# Designing an antibody Fv against a Streptomyces DUF6299 protein

The target is a DUF6299 domain-containing protein from Streptomyces: MLCAAPGPAAAAPGESITVDPTGKVAEDGTVTLSGTYRCTRAAGPVFITSSISQSRLDTRRSIGSSQALCDGAEHRWENTGKAPSNSVKPGKANVEATLMELRLTKGLPLPFFHAAQRQDVALSKG

The starting Fv, with VH and VL each numbered sequentially: VH: QVQLVQSGAEVKKPGASVKVSCKAFGYTFTDRPIHWVRQAPGQGLEWVGWINPANGNTRYAQKFQGRVTMTRDTSISTAYMELSRLRSDDTAVYYCARPSDREPFTIDSWGQGTMVTVSS VL: DIQMTQSPSSVSASVGDRVTIACQASQYILNLLNWYQQRPGKAPQLLIYKASTLQSGVPSRFSGSGSGTDFTLTINSLQPEDFATYYCQQGVNVPLTFGGGTKLEIK

Predicted starting complex, target first:
């Protein structure tokens, strides 16, 4: 019997990522998102990646990445990125943050997800 | 201004222990790990281990496992490295080092170094 | 562990010369490579991170390039204060691992 297709990657014990309930969007279109994370160990580099969407019709947009420190302790993350064409405005936004490791698998750098969270945030002018 | 100030030079005999201190200034001590890196005379840089001052968690290079202990006292913003069962090839300058906030494996601040000499 | 191989081990050069130093990682490290300068009797100091980004306060005669496994530090128009030892270091994970160093000596 074949097993069912695997579901979403399970978080490793003691690993997590959160998104702060508020973020910022500056007049020049620079978005700042932040939160916390925890991870315990990794073979390759680990990144906090974040993305934002403000409506069902919007394309989800990448907002920076930061390298994570996987030492078993809780840390804060902060990503900044400029959104194109004034596409992000103050108000409600859905943020996805991931804690993602790039591992070499047969010579290719492939993603391994340690944790992820989607969170509605309030973007303030700033 | 970020500054890491280390304890003074030590001369030890083989088999003894040494404890080096590293006092942090100019930032919140618990916000970043402290690395320890050593350099034997005329040689390159060798990672010894690190400590997270917030919780005391440590990780040591394999060759020092069982001989090194890293601790901290958050009330005085000070990290410590203790190396036991010293031998002559432990003679080196020992540095404490602080990583960058945004680049966690990039060292942006170094202590002045502590010379540890192990001789009979 | 990620091994870092640095060449040459030493260079003799004159003030005003251009010098290049090579560094190779034993595996793919993206652009996560740091360069440090160590003057005699002093602690190392960060010069370059993420392969090509100059640390604040570092003169523009220093530049870095490369990605993947092969990296280069270039010093244009050497100054007297540049005679030092240079180390590369991978910025991926612990254990932190360094190249063997390149000693830049005055000719």
């Amino acid at each position: 019997m074949l097993c069912a297709a695997p579901g979403p990657a399970a978080a490793a014990p003691g690993e997590s990522i959160t998104v702060d309930p508020t973020g910022k969007v500056a007049e020049d279109g620079t978005v700042t998102l932040s939160g916390t994370y925890r991870c315990t160990r990794a073979a390759g580099p680990v990144f906090i990646t974040s993305s934002i969407s403000q409506s069902r019709l919007d394309t989800r947009r990448s907002i920076g990445s930061s390298q994570a420190l996987c030492d078993g302790a809780e840390h804060r993350w902060e990503n900044t990125g400029k959104a194109p064409s004034n596409s992000v405005k103050p108000g409600k936004a859905n943020v996805e943050a991931t804690l993602m490791e790039l591992r070499l698998t047969k010579g290719l750098p492939l993603p391994f997800f340690h944790a992820a969270q989607r969170q509605d945030v309030a973007l303030s002018k700033g | 201004q970020v500054q890491l100030v280390q304890s003074g030079a030590e001369v030890k005999k083989p088999g003894a222990s040494v404890k080096v201190s590293c006092k942090a200034f100019g930032y919140t001590f618990t916000d970043r790990p402290i690395h320890w890196v050593r350099q034997a005379p005329g040689q390159g840089l060798e990672w010894v281990g690190w400590i997270n001052p917030a919780n005391g968690n440590t990780r040591y290079a394999q060759k020092f496992q069982g001989r090194v202990t890293m601790t901290r006292d958050t009330s005085i913003s000070t990290a410590y490295m203790e190396l036991s069962r010293l031998r002559s090839d432990d003679t080196a300058v020992y540095y404490c080092a602080r990583p960058s906030d945004r680049e966690p494996f990039t060292i942006d601040s170094w202590g002045q170094g502590t010379m540890v000499t192990v001789s009979s | 562990d990620i091994q870092m191989t640095q060449s040459p081990s030493s260079v003799s050069a004159s003030v005003g010369d251009r010098v290049t130093i090579a560094c190779q990682a034993s595996q793919y490290i993206l652009n996560l490579l740091n360069w440090y300068q160590q003057r005699p009797g002093k602690a190392p100091q960060l010069l370059i991170y993420k392969a090509s980004t100059l640390q604040s306060g570092v003169p523009s005669r220093f530049s870095g390039s490369g990605s993947g496994t092969d990296f280069t530090l270039t010093i244009n128009s050497l100054q007297p204060e540049d005679f030092a030892t240079y180390y590369c270091q991978q910025g991926v994970n612990v254990p932190l691992t360094f190249g063997g160093g390149t000693k830049l000596e005055i000719k």

All structures and binding outcomes here are computed predictions, with no measurements behind them.

## The CDR3 loops

What happens when VH Phe105, which rests against target Leu69, takes the replacement F105H?

Prediction: Computed binding goes down, and the variant has no reliable pose. Histidine is smaller and more polar than phenylalanine, so it probably makes a poorer partner for leucine. The starting design remains the incumbent.

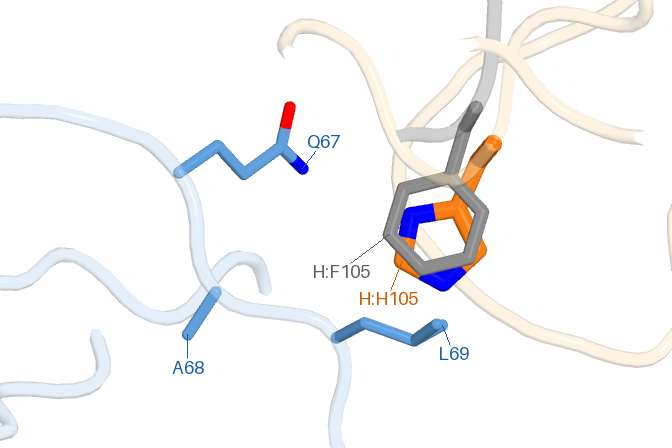
VH F105H beside target Gln67, Ala68 and Leu69, with the old side chain gray, the new one orange and target residues blue. Here and below, any dashes link polar atoms that lie close in one sampled model; the text goes by what most predictions agree on, which may be fewer bonds.

VL Gly91 hydrogen-bonds to target Gln67 through its backbone. What does G91D do?

Prediction: The replacement is computed to be unfavorable and is dropped. The binder cannot be placed with confidence, perhaps because this spot lacks room for a side chain, especially a charged one.

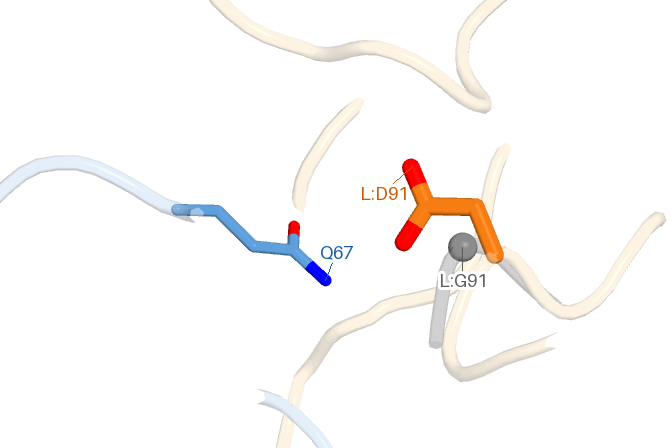
VL G91D near target Gln67, with the variant laid onto the earlier pose.

VH Arg102 only grazes target Gln67 and Glu78. How does R102K fare?

Prediction: It is predicted to be neutral, and arginine stays. Lysine keeps the positive charge but makes no lasting contact, suggesting that the arginine's light touch contributes little.

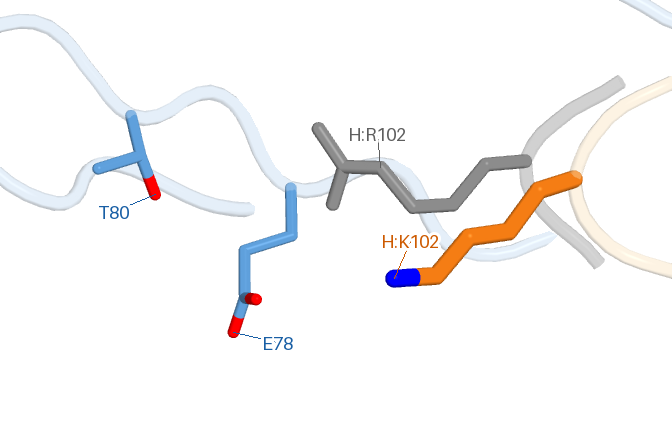
VH R102K with target Glu78 and Thr80.

## CDR-H2 and CDR-L1

What follows from N55D at VH Asn55, which lies just within reach of target Ala73?

Prediction: The variant comes out behind in the prediction and is set aside. Its pose is uncertain. Aspartate is nearly the same size as asparagine, so charge is the likelier cause, possibly through repulsion from Asp71 and Glu74 in the same target loop.

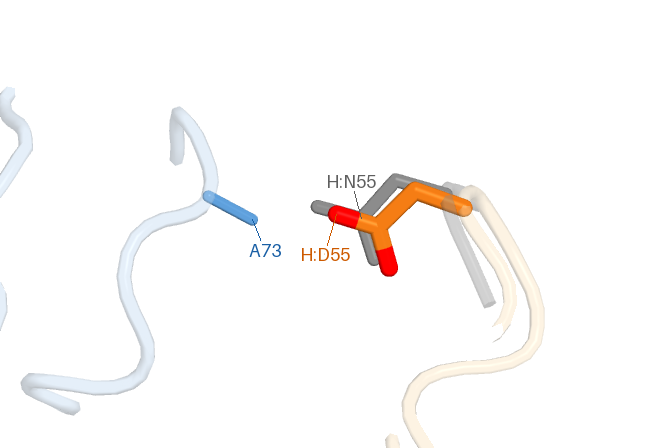
VH N55D beside target Ala73.

VL Leu30 sits against target Phe47 and Leu102. What is the effect of L30W?

Prediction: Computed binding goes up, and this variant becomes the incumbent. VL Trp30 keeps target Leu102, gives up Phe47 and reaches Pro45 and Leu104. The broad indole ring probably covers this hydrophobic patch more fully than leucine can.

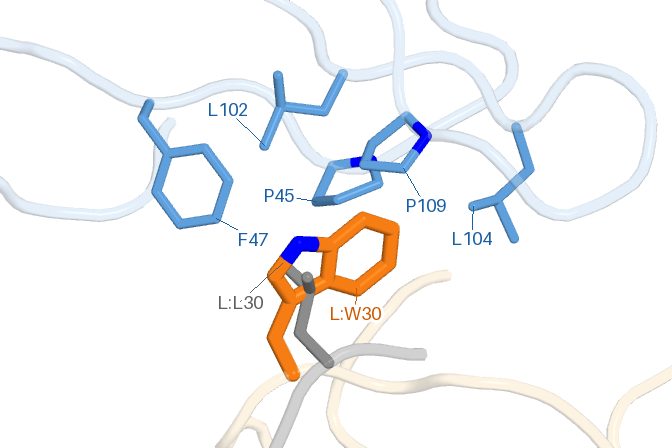
VL L30W among target Pro45, Phe47, Leu102, Leu104 and Pro109.

With VL Trp30 lying across target Pro45, Leu102 and Leu104, what does W30K do?

Prediction: It is predicted to be strongly deleterious, so tryptophan is kept. No dependable pose emerges. Lysine offers no flat ring, and its charge would likely be costly to bury among nonpolar side chains.

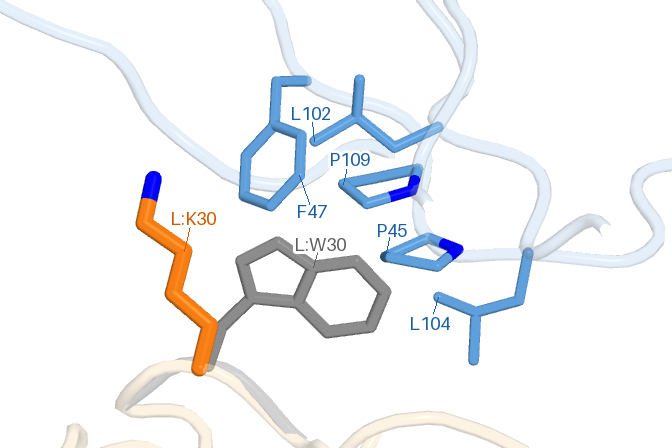
VL W30K laid onto the earlier pose, with target Pro45, Phe47, Leu102, Leu104 and Pro109.

VH Asn57 makes only glancing contact with target Asp71. How does N57I compare?

Prediction: The variant is a better predicted binder and takes over as the incumbent. Isoleucine also just brushes target Asp71, so the contacts do not explain the gain.

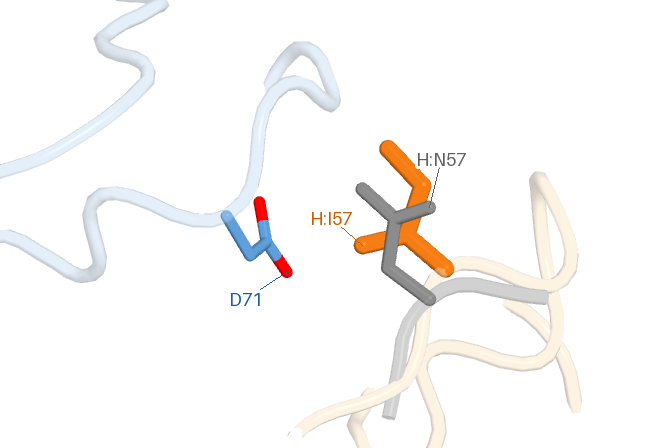
VH N57I next to target Asp71.

## CDR-L1 and the CDR3 loops

VL Tyr28 leans on target Leu104, and VL Val92 on target Pro45. What happens when Y28L and V92T are made together?

Prediction: The pair is computed to be favorable, and both are carried forward. VL Leu28 touches target Leu104 and Pro109, while VL Thr92 keeps Pro45 and adds a backbone hydrogen bond to target Gln67. Nearby, VL Gln27 now meets target Leu104, and VL Leu32 meets target Phe47. Both loops may be seated more closely, but neither replacement can be credited alone.

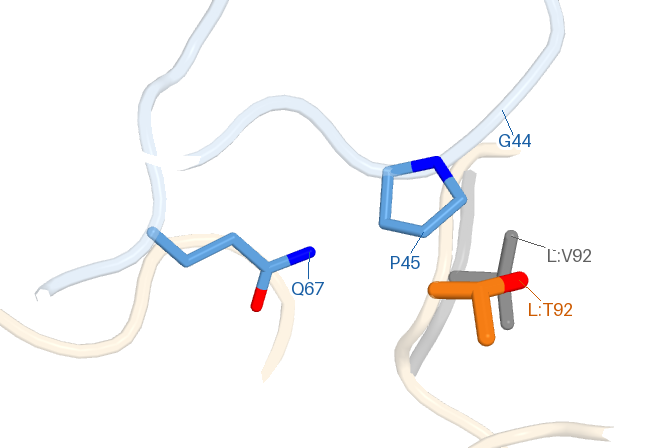
VL V92T with target Gly44, Pro45 and Gln67.

In this incumbent, VH Phe105 covers target Gln67 as well as Leu69. What does F105V bring?

Prediction: Computed binding goes down sharply, and phenylalanine stays. The variant finds no convincing pose. Valine is nonpolar but short, whereas histidine is aromatic but polar, so the position seems to need both size and hydrophobicity.

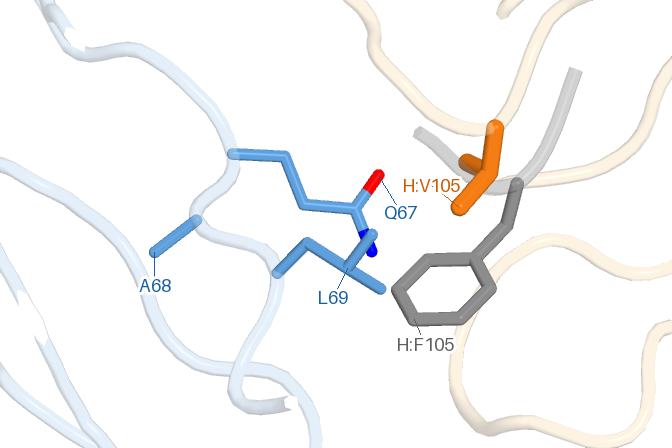
VH F105V beside target Gln67, Ala68 and Leu69.

VL Gly91 still bonds to target Gln67 through its backbone. How does G91D behave now that VL Thr92 is next door?

Prediction: The variant comes out far behind in the prediction and is discarded. Again its placement is unreliable. An added side chain may disturb a stretch of backbone that now holds target Gln67 from adjacent positions.

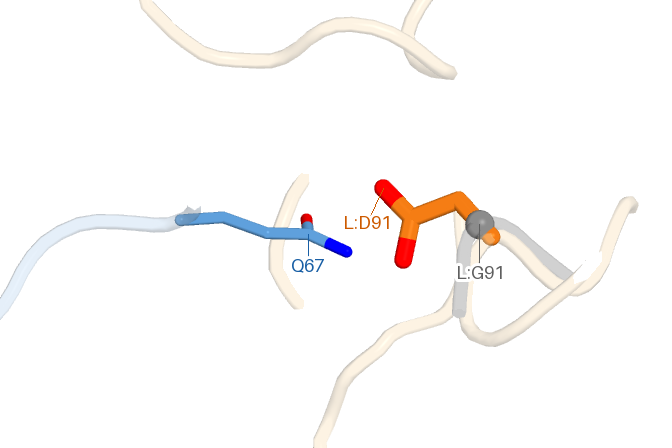
VL G91D and target Gln67, with the variant superimposed on the earlier pose.

## The VH loops

VH Phe29, in CDR-H1, has no persistent contact with the target. What comes of F29K?

Prediction: The replacement is predicted to be beneficial and joins the incumbent. Lysine makes no stable contact either. However, VH Asp31 now packs against and hydrogen-bonds to target His75, while VH Trp50 loses touch with target Asp71. The effect is probably indirect: a phenylalanine here often anchors CDR-H1, and removing it may let the loop shift.

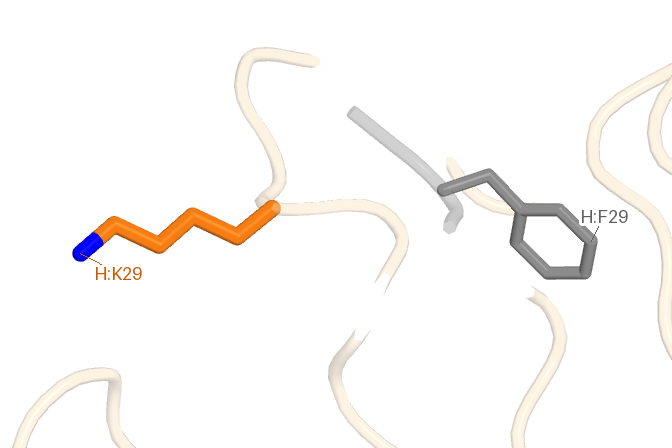
VH F29K, with the old binder laid onto the new pose and no target residue close enough to draw.

VH Pro104 nestles against target Gln67 and Leu69. What is the result of P104D?

Prediction: This is a much poorer predicted binder, so proline is retained. No trustworthy pose is found. Aspartate probably loosens a loop that proline stiffens, while also bringing a polar group up to the target's leucine.

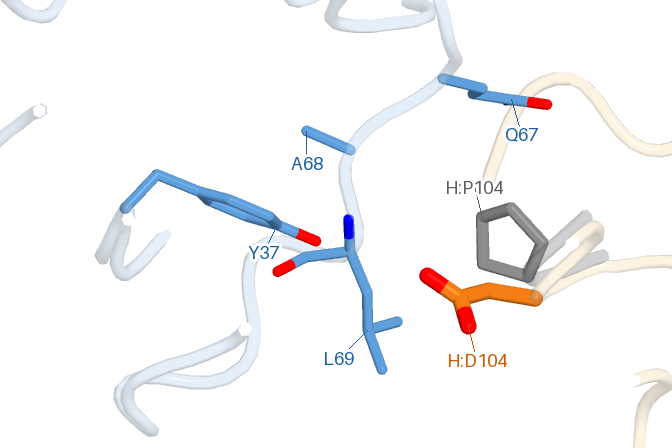
VH P104D with target Tyr37, Gln67, Ala68 and Leu69.

VH Trp50 contacts target Leu69, and VH Pro104 contacts both Leu69 and Gln67. What about W50Y combined with P104Q?

Prediction: The combination is computed to be highly unfavorable, and neither replacement is kept. VH Tyr50 only skims target Leu69 and Asp71, and VH Gln104 lies against Ala68 and Leu69, leaving Gln67. VL Gln27 loses target Leu104, and VL Asn93 loses a hydrogen bond to the backbone of target Gly44.

VH Asp31 gains a backbone hydrogen bond to target His75, and VH Arg59 is no longer near the like charge of target Arg41, but these changes apparently cannot compensate. Looser packing around target Gln67 and Leu69 is a plausible cause, though the share of each replacement is unknown.

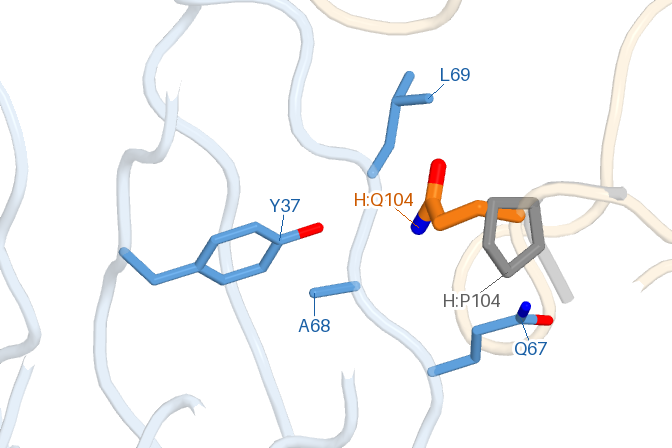
VH P104Q with target Tyr37, Gln67, Ala68 and Leu69.

## Around target Pro45, Gln67 and Glu78

VL Thr92 touches target Pro45 and makes a backbone hydrogen bond to Gln67. How does T92N turn out?

Prediction: Computed binding goes down steeply, and threonine stays. Asparagine preserves both contacts, so they do not explain the drop. Elsewhere, VH Trp50 regains target Asp71, and VL Asn93 loses its bond to target Gly44. A beta-branched residue such as threonine or the original valine may shape this loop better.

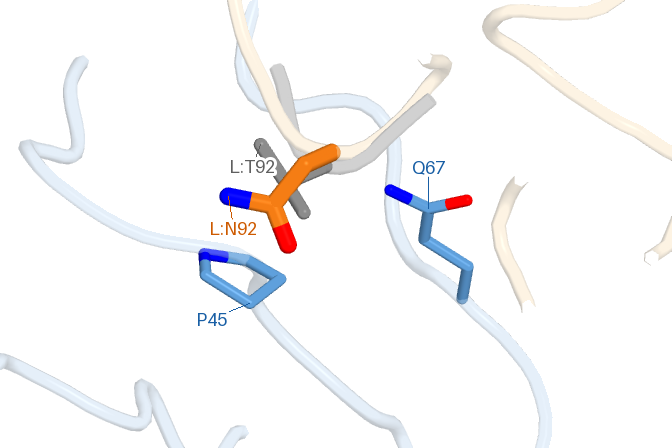
VL T92N beside target Pro45 and Gln67.

VL Leu32 meets target Pro45, Phe47 and Gln67. What changes with L32V?

Prediction: It is predicted to be severely deleterious and is not adopted. Valine retains only target Phe47. VL Trp30 picks up Phe47 too, but VL Gln27 and Leu28 both lose target Leu104. Leucine's extra length probably bridges the hydrophobic patch and Gln67, keeping CDR-L1 in position.

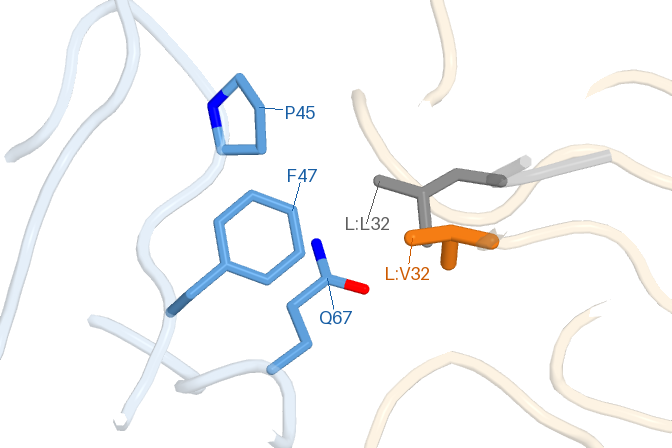
VL L32V among target Pro45, Phe47 and Gln67.

VH Arg102 now forms a salt bridge with target Glu78. What does R102H do?

Prediction: The variant comes out about level in the prediction, leaving the incumbent unchanged. Histidine holds no consistent target contact, while VH Trp50 regains target Asp71. The salt bridge seems to be worth little, as is common for charge pairs exposed to water.

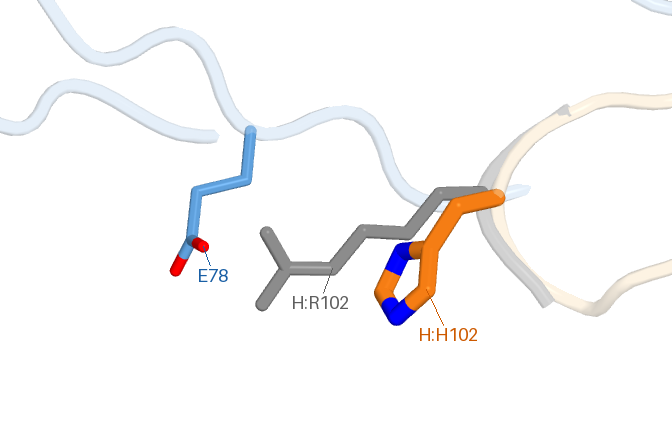
VH R102H near target Glu78.

What happens with G91V at VL Gly91, whose backbone bonds to target Gln67?

Prediction: The variant is a far poorer predicted binder, and glycine remains. Valine keeps the backbone bond, and VH Ile57 settles against target Asp71. Yet VL Thr92 loses its hydrogen bond to target Gln67, VL Asn93 loses its bond to target Ala42, and VL Gln27 leaves target Leu104. Since both charged and nonpolar replacements fare badly, the loop likely depends on glycine's small size or backbone freedom.

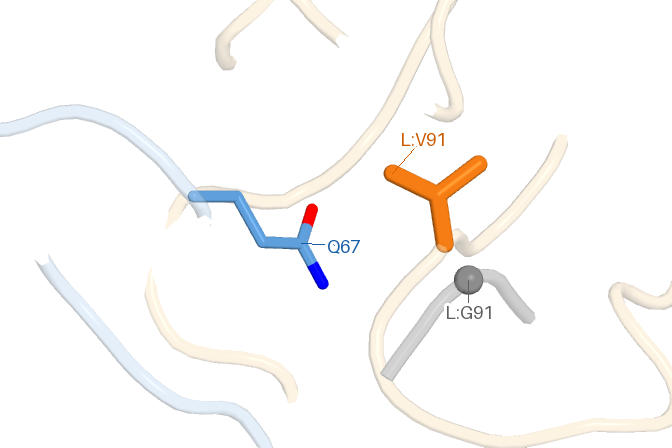
VL G91V next to target Gln67.

## The whole interface

The best design carries VH F29K and N57I with VL Y28L, L30W and V92T. It is a far better predicted binder than the start, and its interface is modelled with confidence.

Its sequence is: VH: QVQLVQSGAEVKKPGASVKVSCKAFGYTKTDRPIHWVRQAPGQGLEWVGWINPANGITRYAQKFQGRVTMTRDTSISTAYMELSRLRSDDTAVYYCARPSDREPFTIDSWGQGTMVTVSS VL: DIQMTQSPSSVSASVGDRVTIACQASQLIWNLLNWYQQRPGKAPQLLIYKASTLQSGVPSRFSGSGSGTDFTLTINSLQPEDFATYYCQQGTNVPLTFGGGTKLEIK

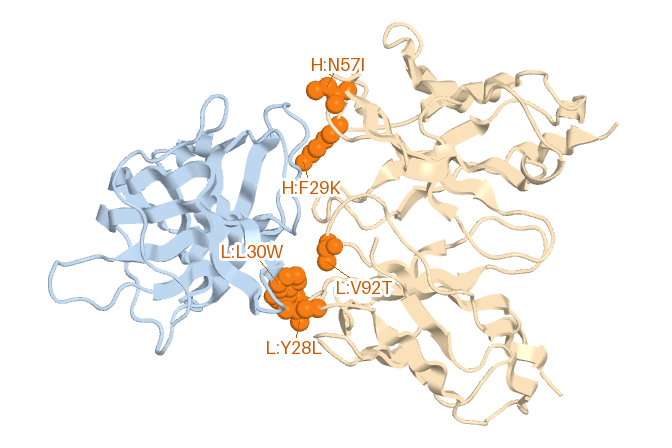
The final complex, with the target pale blue, the binder pale orange and side chains that differ from the start as orange spheres.

The predictions favor hydrophobic cover in two places. CDR-L1 spreads over target Pro45, Phe47, Leu102, Leu104 and Pro109, doing best with a large aromatic at VL 30 and leucine's reach at VL 32. VL Leu28 extends that cover, although it is tested only alongside V92T. Target Leu69 is met by the rings of VH Pro33, Trp50, Pro104 and Phe105, with a rigid proline preferred at 104 and a large nonpolar ring at 105.

They also favor a CDR-L3 that hydrogen-bonds to target Gln67 and to the backbone of Ala42 and Gly44, here built from VL Gly91, Thr92 and Asn93. On the VH side, Asp31 and Arg32 bond to target His75, and Asn52 to target Asp71. VH Lys29 and Ile57 help without close contacts of their own, and VH 102 tolerates lysine or histidine.

The changes to avoid, by these predictions, are a charge at VL 30 or VH 104, an acid at VH 55, a smaller residue at VL 32 or VH 105, asparagine at VL 92, and an added side chain at VL 91.